The target was Deoxyribonuclease I from Gammaproteobacteria.

Target sequence: MDFKAKKVMPRPSIRGMIARTYFYMSKQYNLRLSRQDQQLYQAWNKTYPVQEWERQRNQRVACVMGRGNEFVGPVNLKSCS

Starting minibinder: SYNDPELALIEHDGKEYNLNIWFNKKKKLLKVAVFDGAKLVGVKTVKRDDIKSQKDIQNISDDELIEIIKEVQ

This is the structural model for those sequences.
């Protein structure tokens, strides 16, 4: 769900994940980000670094979809069983 | 293959869920993974012949997403 369509401003605790998700979408699916959005997400990525909960989440997404988000970190598809 | 991942924030019964949403354009399949923080609550795949674009994915109602959250628990 696009945050614009839901009109929900994200809480600080998830801003890093949102930024890294949009970086992934930009690179992997050619989502175009405005200059302002790129600057915002770059700032969020720096301000809200990856934490252990996000790495765990990324691994679980990878098990569902066959790949994770490289901007979060590595995944182990062999461990998905 | 599934493309165009979306991220949705849905509050239901005082709990915040984070949803990953993907769409397979060829098969018309919407895949929704429901997270409570880092915990995967469940995954549902729904046939959606009416979805044609990213905007349609963005306009999926909160009520529909809440029903999916209920179904995977």

Every structure and binding outcome here came from computation, not from experiment.

## Mutant 1: positions 8 and 21

If tested, the binder carrying p.Ala8Gly and p.Ile21Arg should come out far behind the incumbent, here the starting design. Neither original residue held a lasting contact with the target, yet the mutant could not be placed reliably. Both sat in strands, so a flexible glycine or a charge replacing a hydrophobic side chain may have unsettled the binder's own sheet.

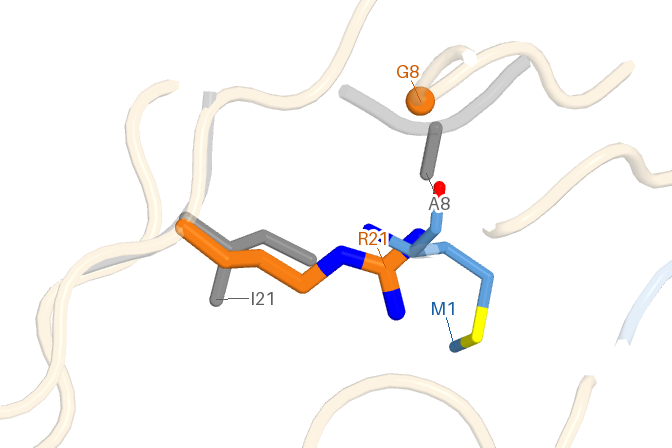
Swaps p.Ala8Gly and p.Ile21Arg are overlaid on the incumbent's pose near target Met1, with old side chains gray, new ones orange and target residues blue. Here and below, any dashes link polar atoms that lie close in one sampled model; the description keeps to bonds found in a majority of the models.

## Mutant 2: position 16

Binding was modelled for p.Glu16Asp, which weakened it. Glu16, in the second strand, formed a salt bridge with target Arg11, and aspartate kept it. Elsewhere, binder Leu7 gained target Phe3 while binder Asn3 left target Tyr29. The shorter acid may have needed a less favorable fit to reach Arg11, though the contacts did not establish this.

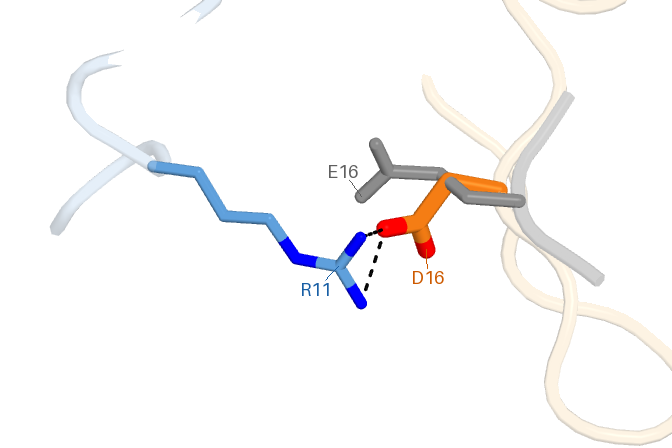
Swap p.Glu16Asp is shown with target Arg11.

## Mutant 3: positions 20 and 31

With p.Asn20Gly and p.Lys31Glu applied, predicted binding was greatly reduced. In the incumbent's sheet, Asn20 hydrogen-bonded to target Arg57 and Lys31 lay against target Met65. The mutant had no dependable bound structure. Glycine removed the hydrogen-bonding side chain, and glutamate offered methionine less hydrocarbon than lysine did; either could have mattered.

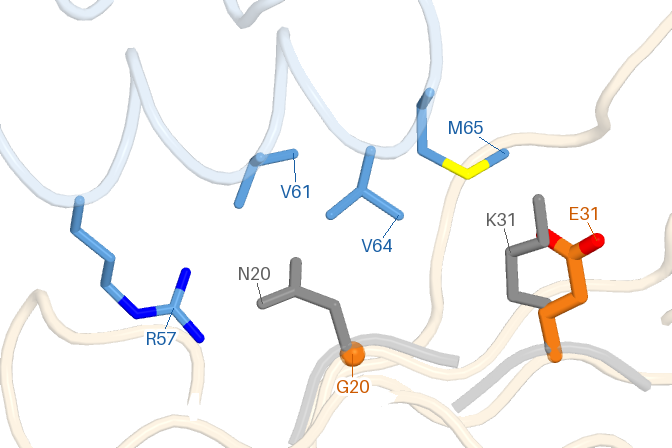
Swaps p.Asn20Gly and p.Lys31Glu are overlaid on the incumbent's pose beside target Arg57, Val61, Val64 and Met65.

## Mutant 4: positions 2 and 38

Against the target, the p.Tyr2Trp and p.Ala38Gln form was predicted to perform far worse than the incumbent. Tryptophan kept the binder's contact with target Met65. At loop position 38, glutamine retained target Trp53 and the backbone hydrogen bond to target Arg60, but traded contact with Arg57 for a hydrogen bond to Gln56. Binder Asn3 also lost target Tyr29. Crowding was plausible, although these modest shifts did not explain so large a drop.

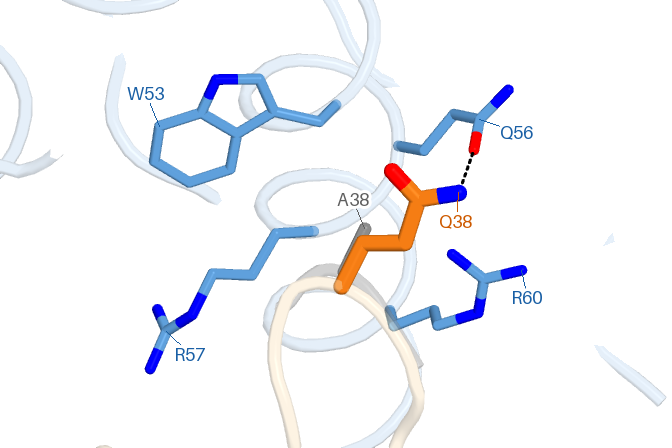
Swap p.Ala38Gln is shown with target Trp53, Gln56, Arg57 and Arg60.

## Mutant 5: positions 20 and 31

The p.Asn20Lys and p.Lys31Leu mutant showed sharply reduced binding in the prediction. No trustworthy complex emerged. Lysine would have put a positive charge beside target Arg57, the partner of Asn20, making repulsion a reasonable suspect. Leucine seemed chemically suited to target Met65, but was never assessed alone.

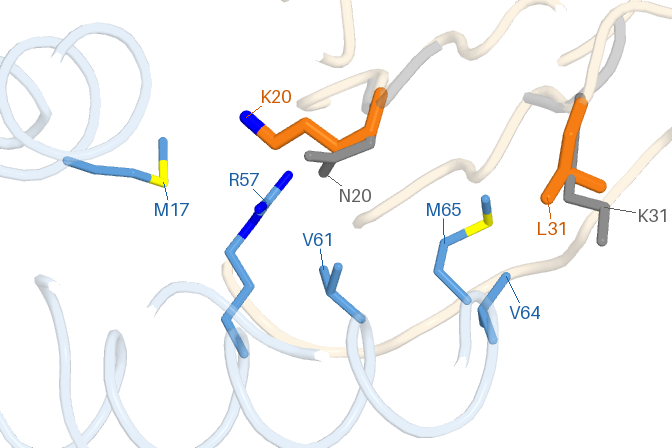
Swaps p.Asn20Lys and p.Lys31Leu are overlaid on the incumbent's pose beside target Met17, Arg57, Val61, Val64 and Met65.

## Mutant 6: positions 7 and 16

If p.Leu7Tyr and p.Glu16Gln were tested together, they should fall well behind the incumbent. In the first strand, Leu7 had rested on target Ile18; tyrosine met Phe3, Thr21 and Met25 instead. Gln16 hydrogen-bonded to the target backbone at Met9 and Arg11 but, being neutral, gave up the salt bridge. Binder Val43 also lost target Val64. The new contacts apparently could not replace the charge pair and the aliphatic fit.

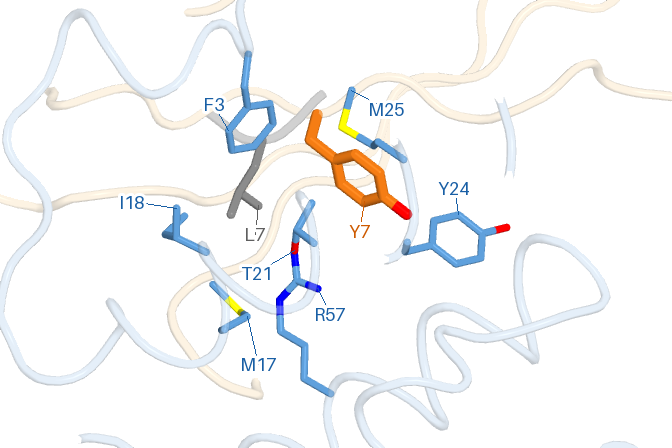
Swap p.Leu7Tyr is shown with target Phe3, Met17, Ile18, Thr21 and Met25.

## Mutant 7: position 18

Binding was computed for p.Asn18Ser, which helped it, and this mutant became the incumbent. Asn18, in the second strand, had leaned on target Met17. Serine instead hydrogen-bonded to target Arg57, joining binder Asn20 there. A compact hydroxyl probably suited this spot better than an amide pressed against methionine. Binder Asn3 lost target Tyr29 here too, so that contact appeared dispensable.

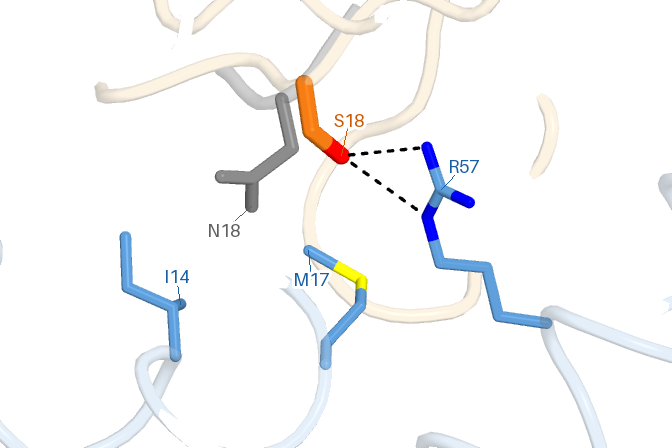
Swap p.Asn18Ser is shown with target Ile14, Met17 and Arg57.

## Mutant 8: position 20

With p.Asn20Asp applied, binding was presumably maintained, and the incumbent stayed. The hydrogen bond to target Arg57 became a salt bridge, and aspartate also touched target Val61. Binder Asn3 and Trp22 both picked up target Arg67. The cost of stripping water from a carboxylate may have offset the added attraction.

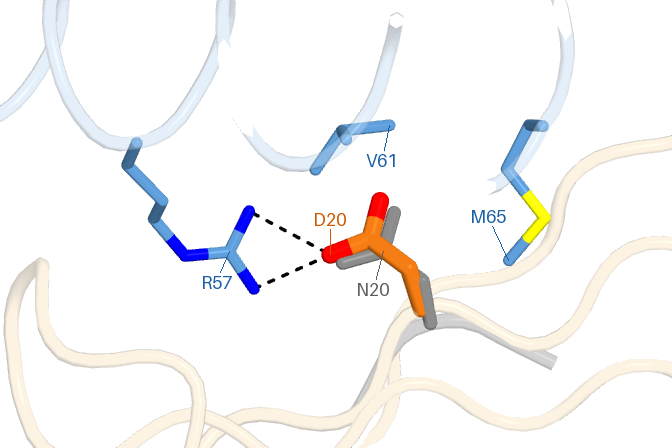
Swap p.Asn20Asp is shown with target Arg57, Val61 and Met65.

## Mutant 9: positions 7 and 43

Against the target, the p.Leu7Arg and p.Val43Phe form was expected to do much worse than the incumbent. Leu7 had touched target Ala5 and Thr21, with a backbone hydrogen bond to the former, while Val43 in the fourth strand met target Val64. The mutant's placement was uncertain. A charge in largely nonpolar surroundings, or a ring in a valine-sized space, could have spoiled the fit.

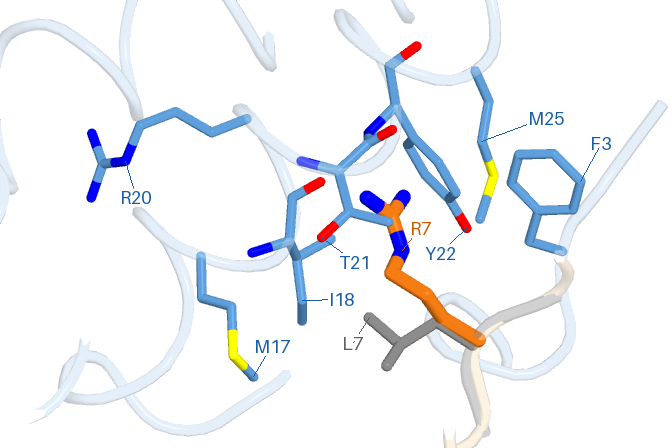
Swap p.Leu7Arg is overlaid on the incumbent's pose near target Phe3, Met17, Ile18, Arg20 and Thr21.

## Mutant 10: positions 20 and 38

The p.Asn20Asp and p.Ala38Ser mutant showed essentially unchanged predicted binding and was not kept. Asp20 again paired with target Arg57. Ser38 preserved alanine's contacts with target Trp53 and Arg57, along with the backbone hydrogen bond to Arg60. Since p.Asn20Asp alone had been neutral, serine seemed small enough to be tolerated in this loop.

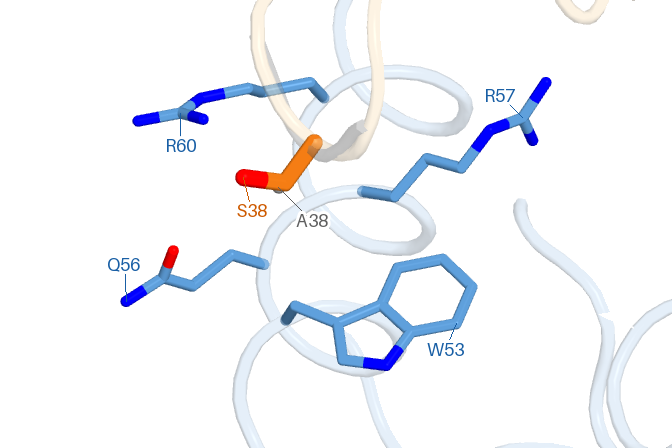
Swap p.Ala38Ser is shown with target Trp53, Gln56, Arg57 and Arg60.

## Mutant 11: position 6

If p.Glu6Tyr were tested, it should come out level with the incumbent, which was retained. Glu6, in the first strand, lay against target Phe3, whereas tyrosine reached target Met1. Binder Asp4 gained target Tyr24 and Gln28, while binder Pro5 lost target Tyr29. These exchanges seemed to cancel out.

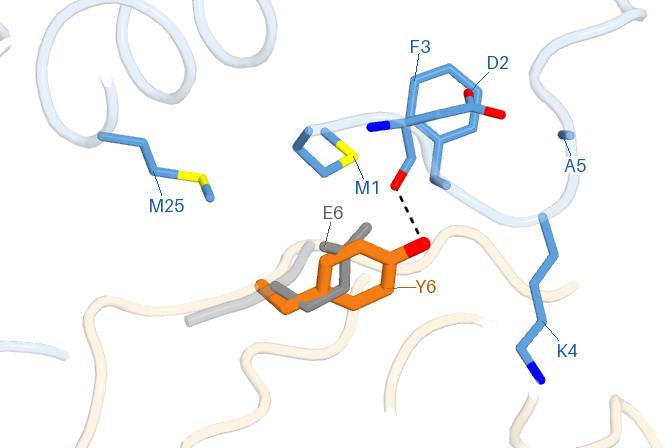
Swap p.Glu6Tyr is shown with target Met1, Asp2, Phe3 and Met25.

## Mutant 12: position 57

Binding was modelled for p.Ile57Val, which neither helped nor hurt, so the swap was dropped. In the binder's first helix, both isoleucine and valine only grazed target Lys4. Removing one carbon so far out on the rim probably cost little.

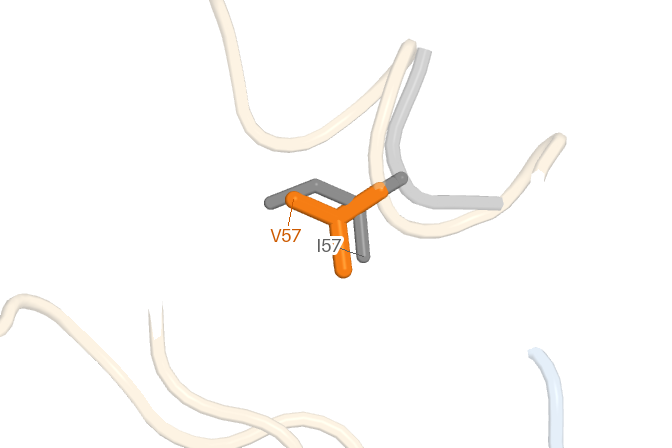
Swap p.Ile57Val is shown with no target residue near enough to draw.

## Mutant 13: position 58

With p.Gln58Asn applied, predicted binding held steady and the incumbent remained. Both amides, in the first helix, hydrogen-bonded to the backbone of target Asp2, and the binder's own backbone bonded to target Lys4 either way. The shorter side chain apparently did the same job.

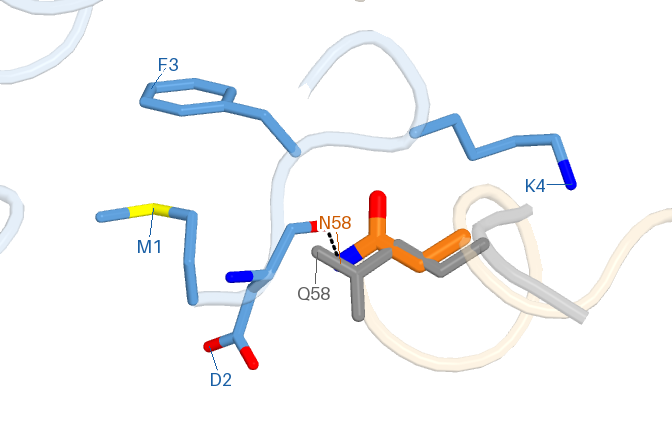
Swap p.Gln58Asn is shown with target Met1, Asp2, Phe3 and Lys4.

## Mutant 14: positions 20 and 57

Against the target, the p.Asn20Trp and p.Ile57Gln form was predicted to fare far worse than the incumbent. No credible binding arrangement was found. Tryptophan would have forced a large ring into the place where Asn20 bonded to target Arg57. That was the likelier problem, since binder Ile57 only brushed the target, but glutamine could also have disturbed the binder's fold.

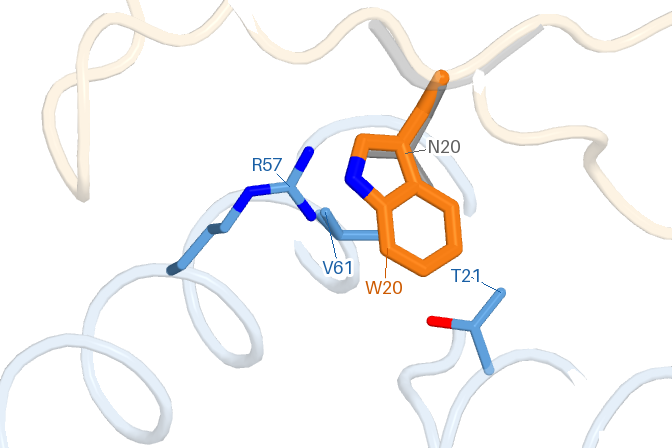
Swap p.Asn20Trp is overlaid on the incumbent's pose near target Thr21, Arg57 and Val61.

## Mutant 15: positions 6 and 57

The p.Glu6Ser and p.Ile57Phe mutant showed about the same computed binding and was not carried forward. Serine gave up target Phe3 and only skimmed Met1 and Met25, while Phe57 made no persistent target contact. Binder Asp4 gained a backbone hydrogen bond to target Tyr29. Neither swapped side chain seemed essential in this incumbent.

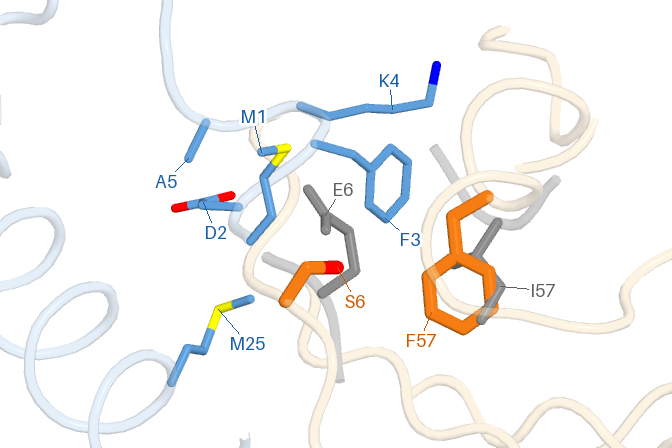
Swaps p.Glu6Ser and p.Ile57Phe are shown with target Met1, Asp2, Phe3, Lys4 and Met25.

## Mutant 16: positions 38 and 58

If tested, p.Ala38Ile with p.Gln58Tyr should trail the incumbent. Like glutamine earlier, Ile38 kept target Trp53 and Arg60 but exchanged Arg57 for Gln56. Tyr58 spread across target Asp2, Phe3, Lys4 and Lys7, losing the hydrogen bond to Asp2. The repeated shift at position 38 suggested a preference for small residues, though neither swap was isolated.

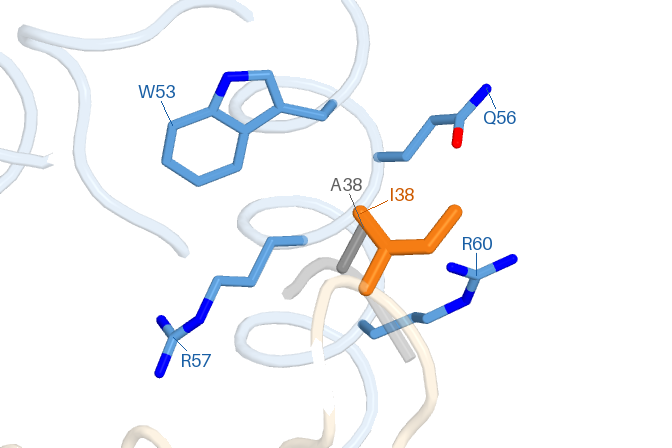
Swap p.Ala38Ile is shown with target Trp53, Gln56, Arg57 and Arg60.

## Mutant 17: positions 4 and 5

Binding was computed for p.Asp4Leu with p.Pro5Met, which together strengthened it and gave a new incumbent. In the first strand, Asp4 had lacked a stable partner, and leucine touched target Tyr29 only lightly. Met5 kept proline's contacts with target Met25 and Tyr29 and added Tyr24. Binder Glu6 gained a hydrogen bond to target Tyr22, binder Leu7 reached target Met17, and binder Gln54 met target Leu31. A flexible hydrophobic side chain plausibly fitted this tyrosine-rich patch better, but the credit belonged to the pair.

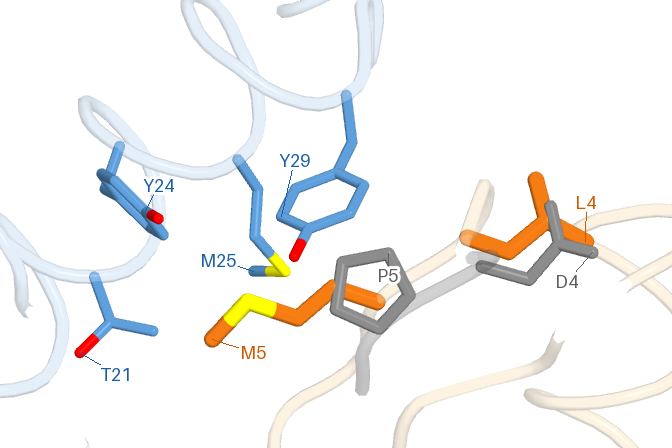
Swaps p.Asp4Leu and p.Pro5Met are shown with target Thr21, Tyr24, Met25 and Tyr29.

## Mutant 18: position 58

With p.Gln58Met applied, binding was expected to stay much the same, and the swap was not adopted. In this incumbent, Gln58 made only glancing contact with target Lys4. Met58 bonded to that residue through its backbone, which needed no particular side chain and apparently added little.

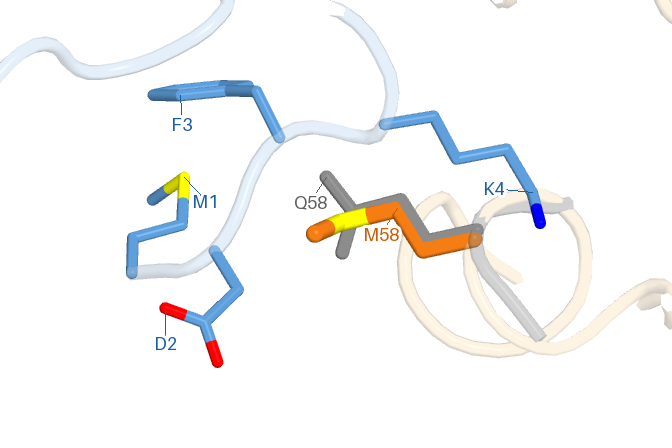
Swap p.Gln58Met is shown with target Met1, Asp2, Phe3 and Lys4.

## Mutant 19: positions 18 and 22

Against the target, the p.Ser18Asp and p.Trp22Leu form was predicted to perform worse than the incumbent. Asp18 formed a salt bridge with target Arg11 and touched Met17, but held Arg57 through a backbone hydrogen bond. In the same strand, Leu22 kept target Met65 and exchanged Val61 for Val64, while binder Lys31 lost target Met65. Losing the serine hydroxyl, the broad tryptophan ring, or both probably outweighed the new charge pair.

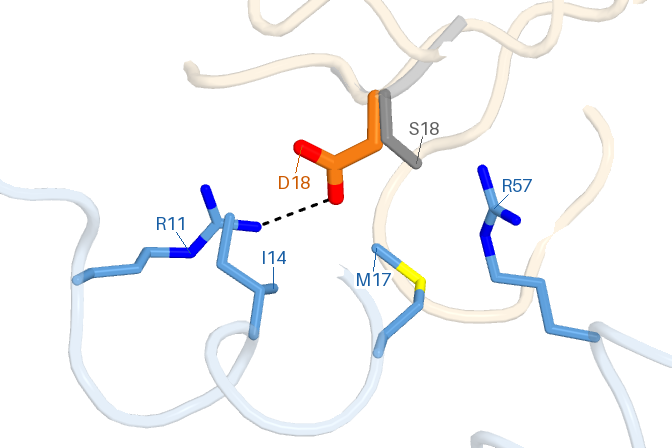
Swap p.Ser18Asp is shown with target Arg11, Ile14, Met17 and Arg57.

## The resulting design

The best design was mutant 17, which carried p.Asp4Leu, p.Pro5Met and p.Asn18Ser. Its interface was modelled with confidence, and its predicted binding was far better than the starting design's.

Final sequence: SYNLMELALIEHDGKEYSLNIWFNKKKKLLKVAVFDGAKLVGVKTVKRDDIKSQKDIQNISDDELIEIIKEVQ

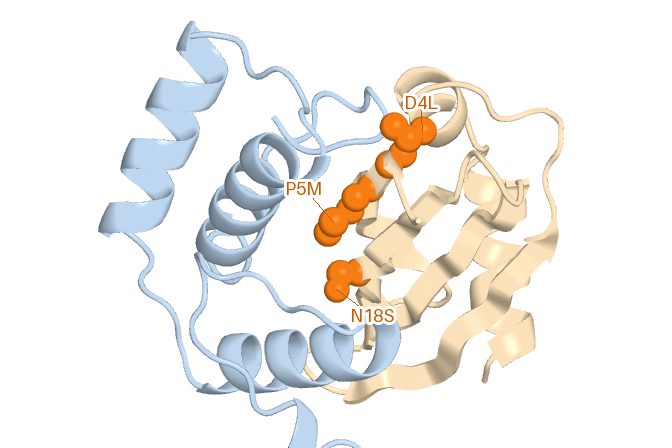
The whole final complex is shown with the target pale blue, the binder pale orange and side chains differing from the start as orange spheres.

## What the target wanted

The predictions favored hydrophobic cover over the target's helices. Binder Met5, introduced with Leu4, covered target Tyr24, Met25 and Tyr29, while binder Leu7 and Leu9 covered target Ile14, Met17, Ile18 and Thr21. Around target Val61, Val64 and Met65, the binder supplied aromatic Tyr2, Trp22 and Phe35, together with Val43 and the long chain of Lys31.

The target's arginines called for well-sized polar partners. Arg57 was best served by serine at binder position 18 and asparagine or aspartate at 20, and Arg11 by glutamate rather than aspartate at 16. Alanine or serine at binder position 38 fitted against target Trp53 and Arg57 while its backbone held Arg60. Binder positions 6, 57 and 58 tolerated several swaps without predicted gain.

The predictions argued against glycine in the strands, glycine, lysine or tryptophan at binder position 20, arginine or tyrosine at 7, and larger residues at 38. Those warnings all came from paired swaps, so individual blame remained uncertain. Extra contacts, even a new salt bridge, did not by themselves improve predicted binding.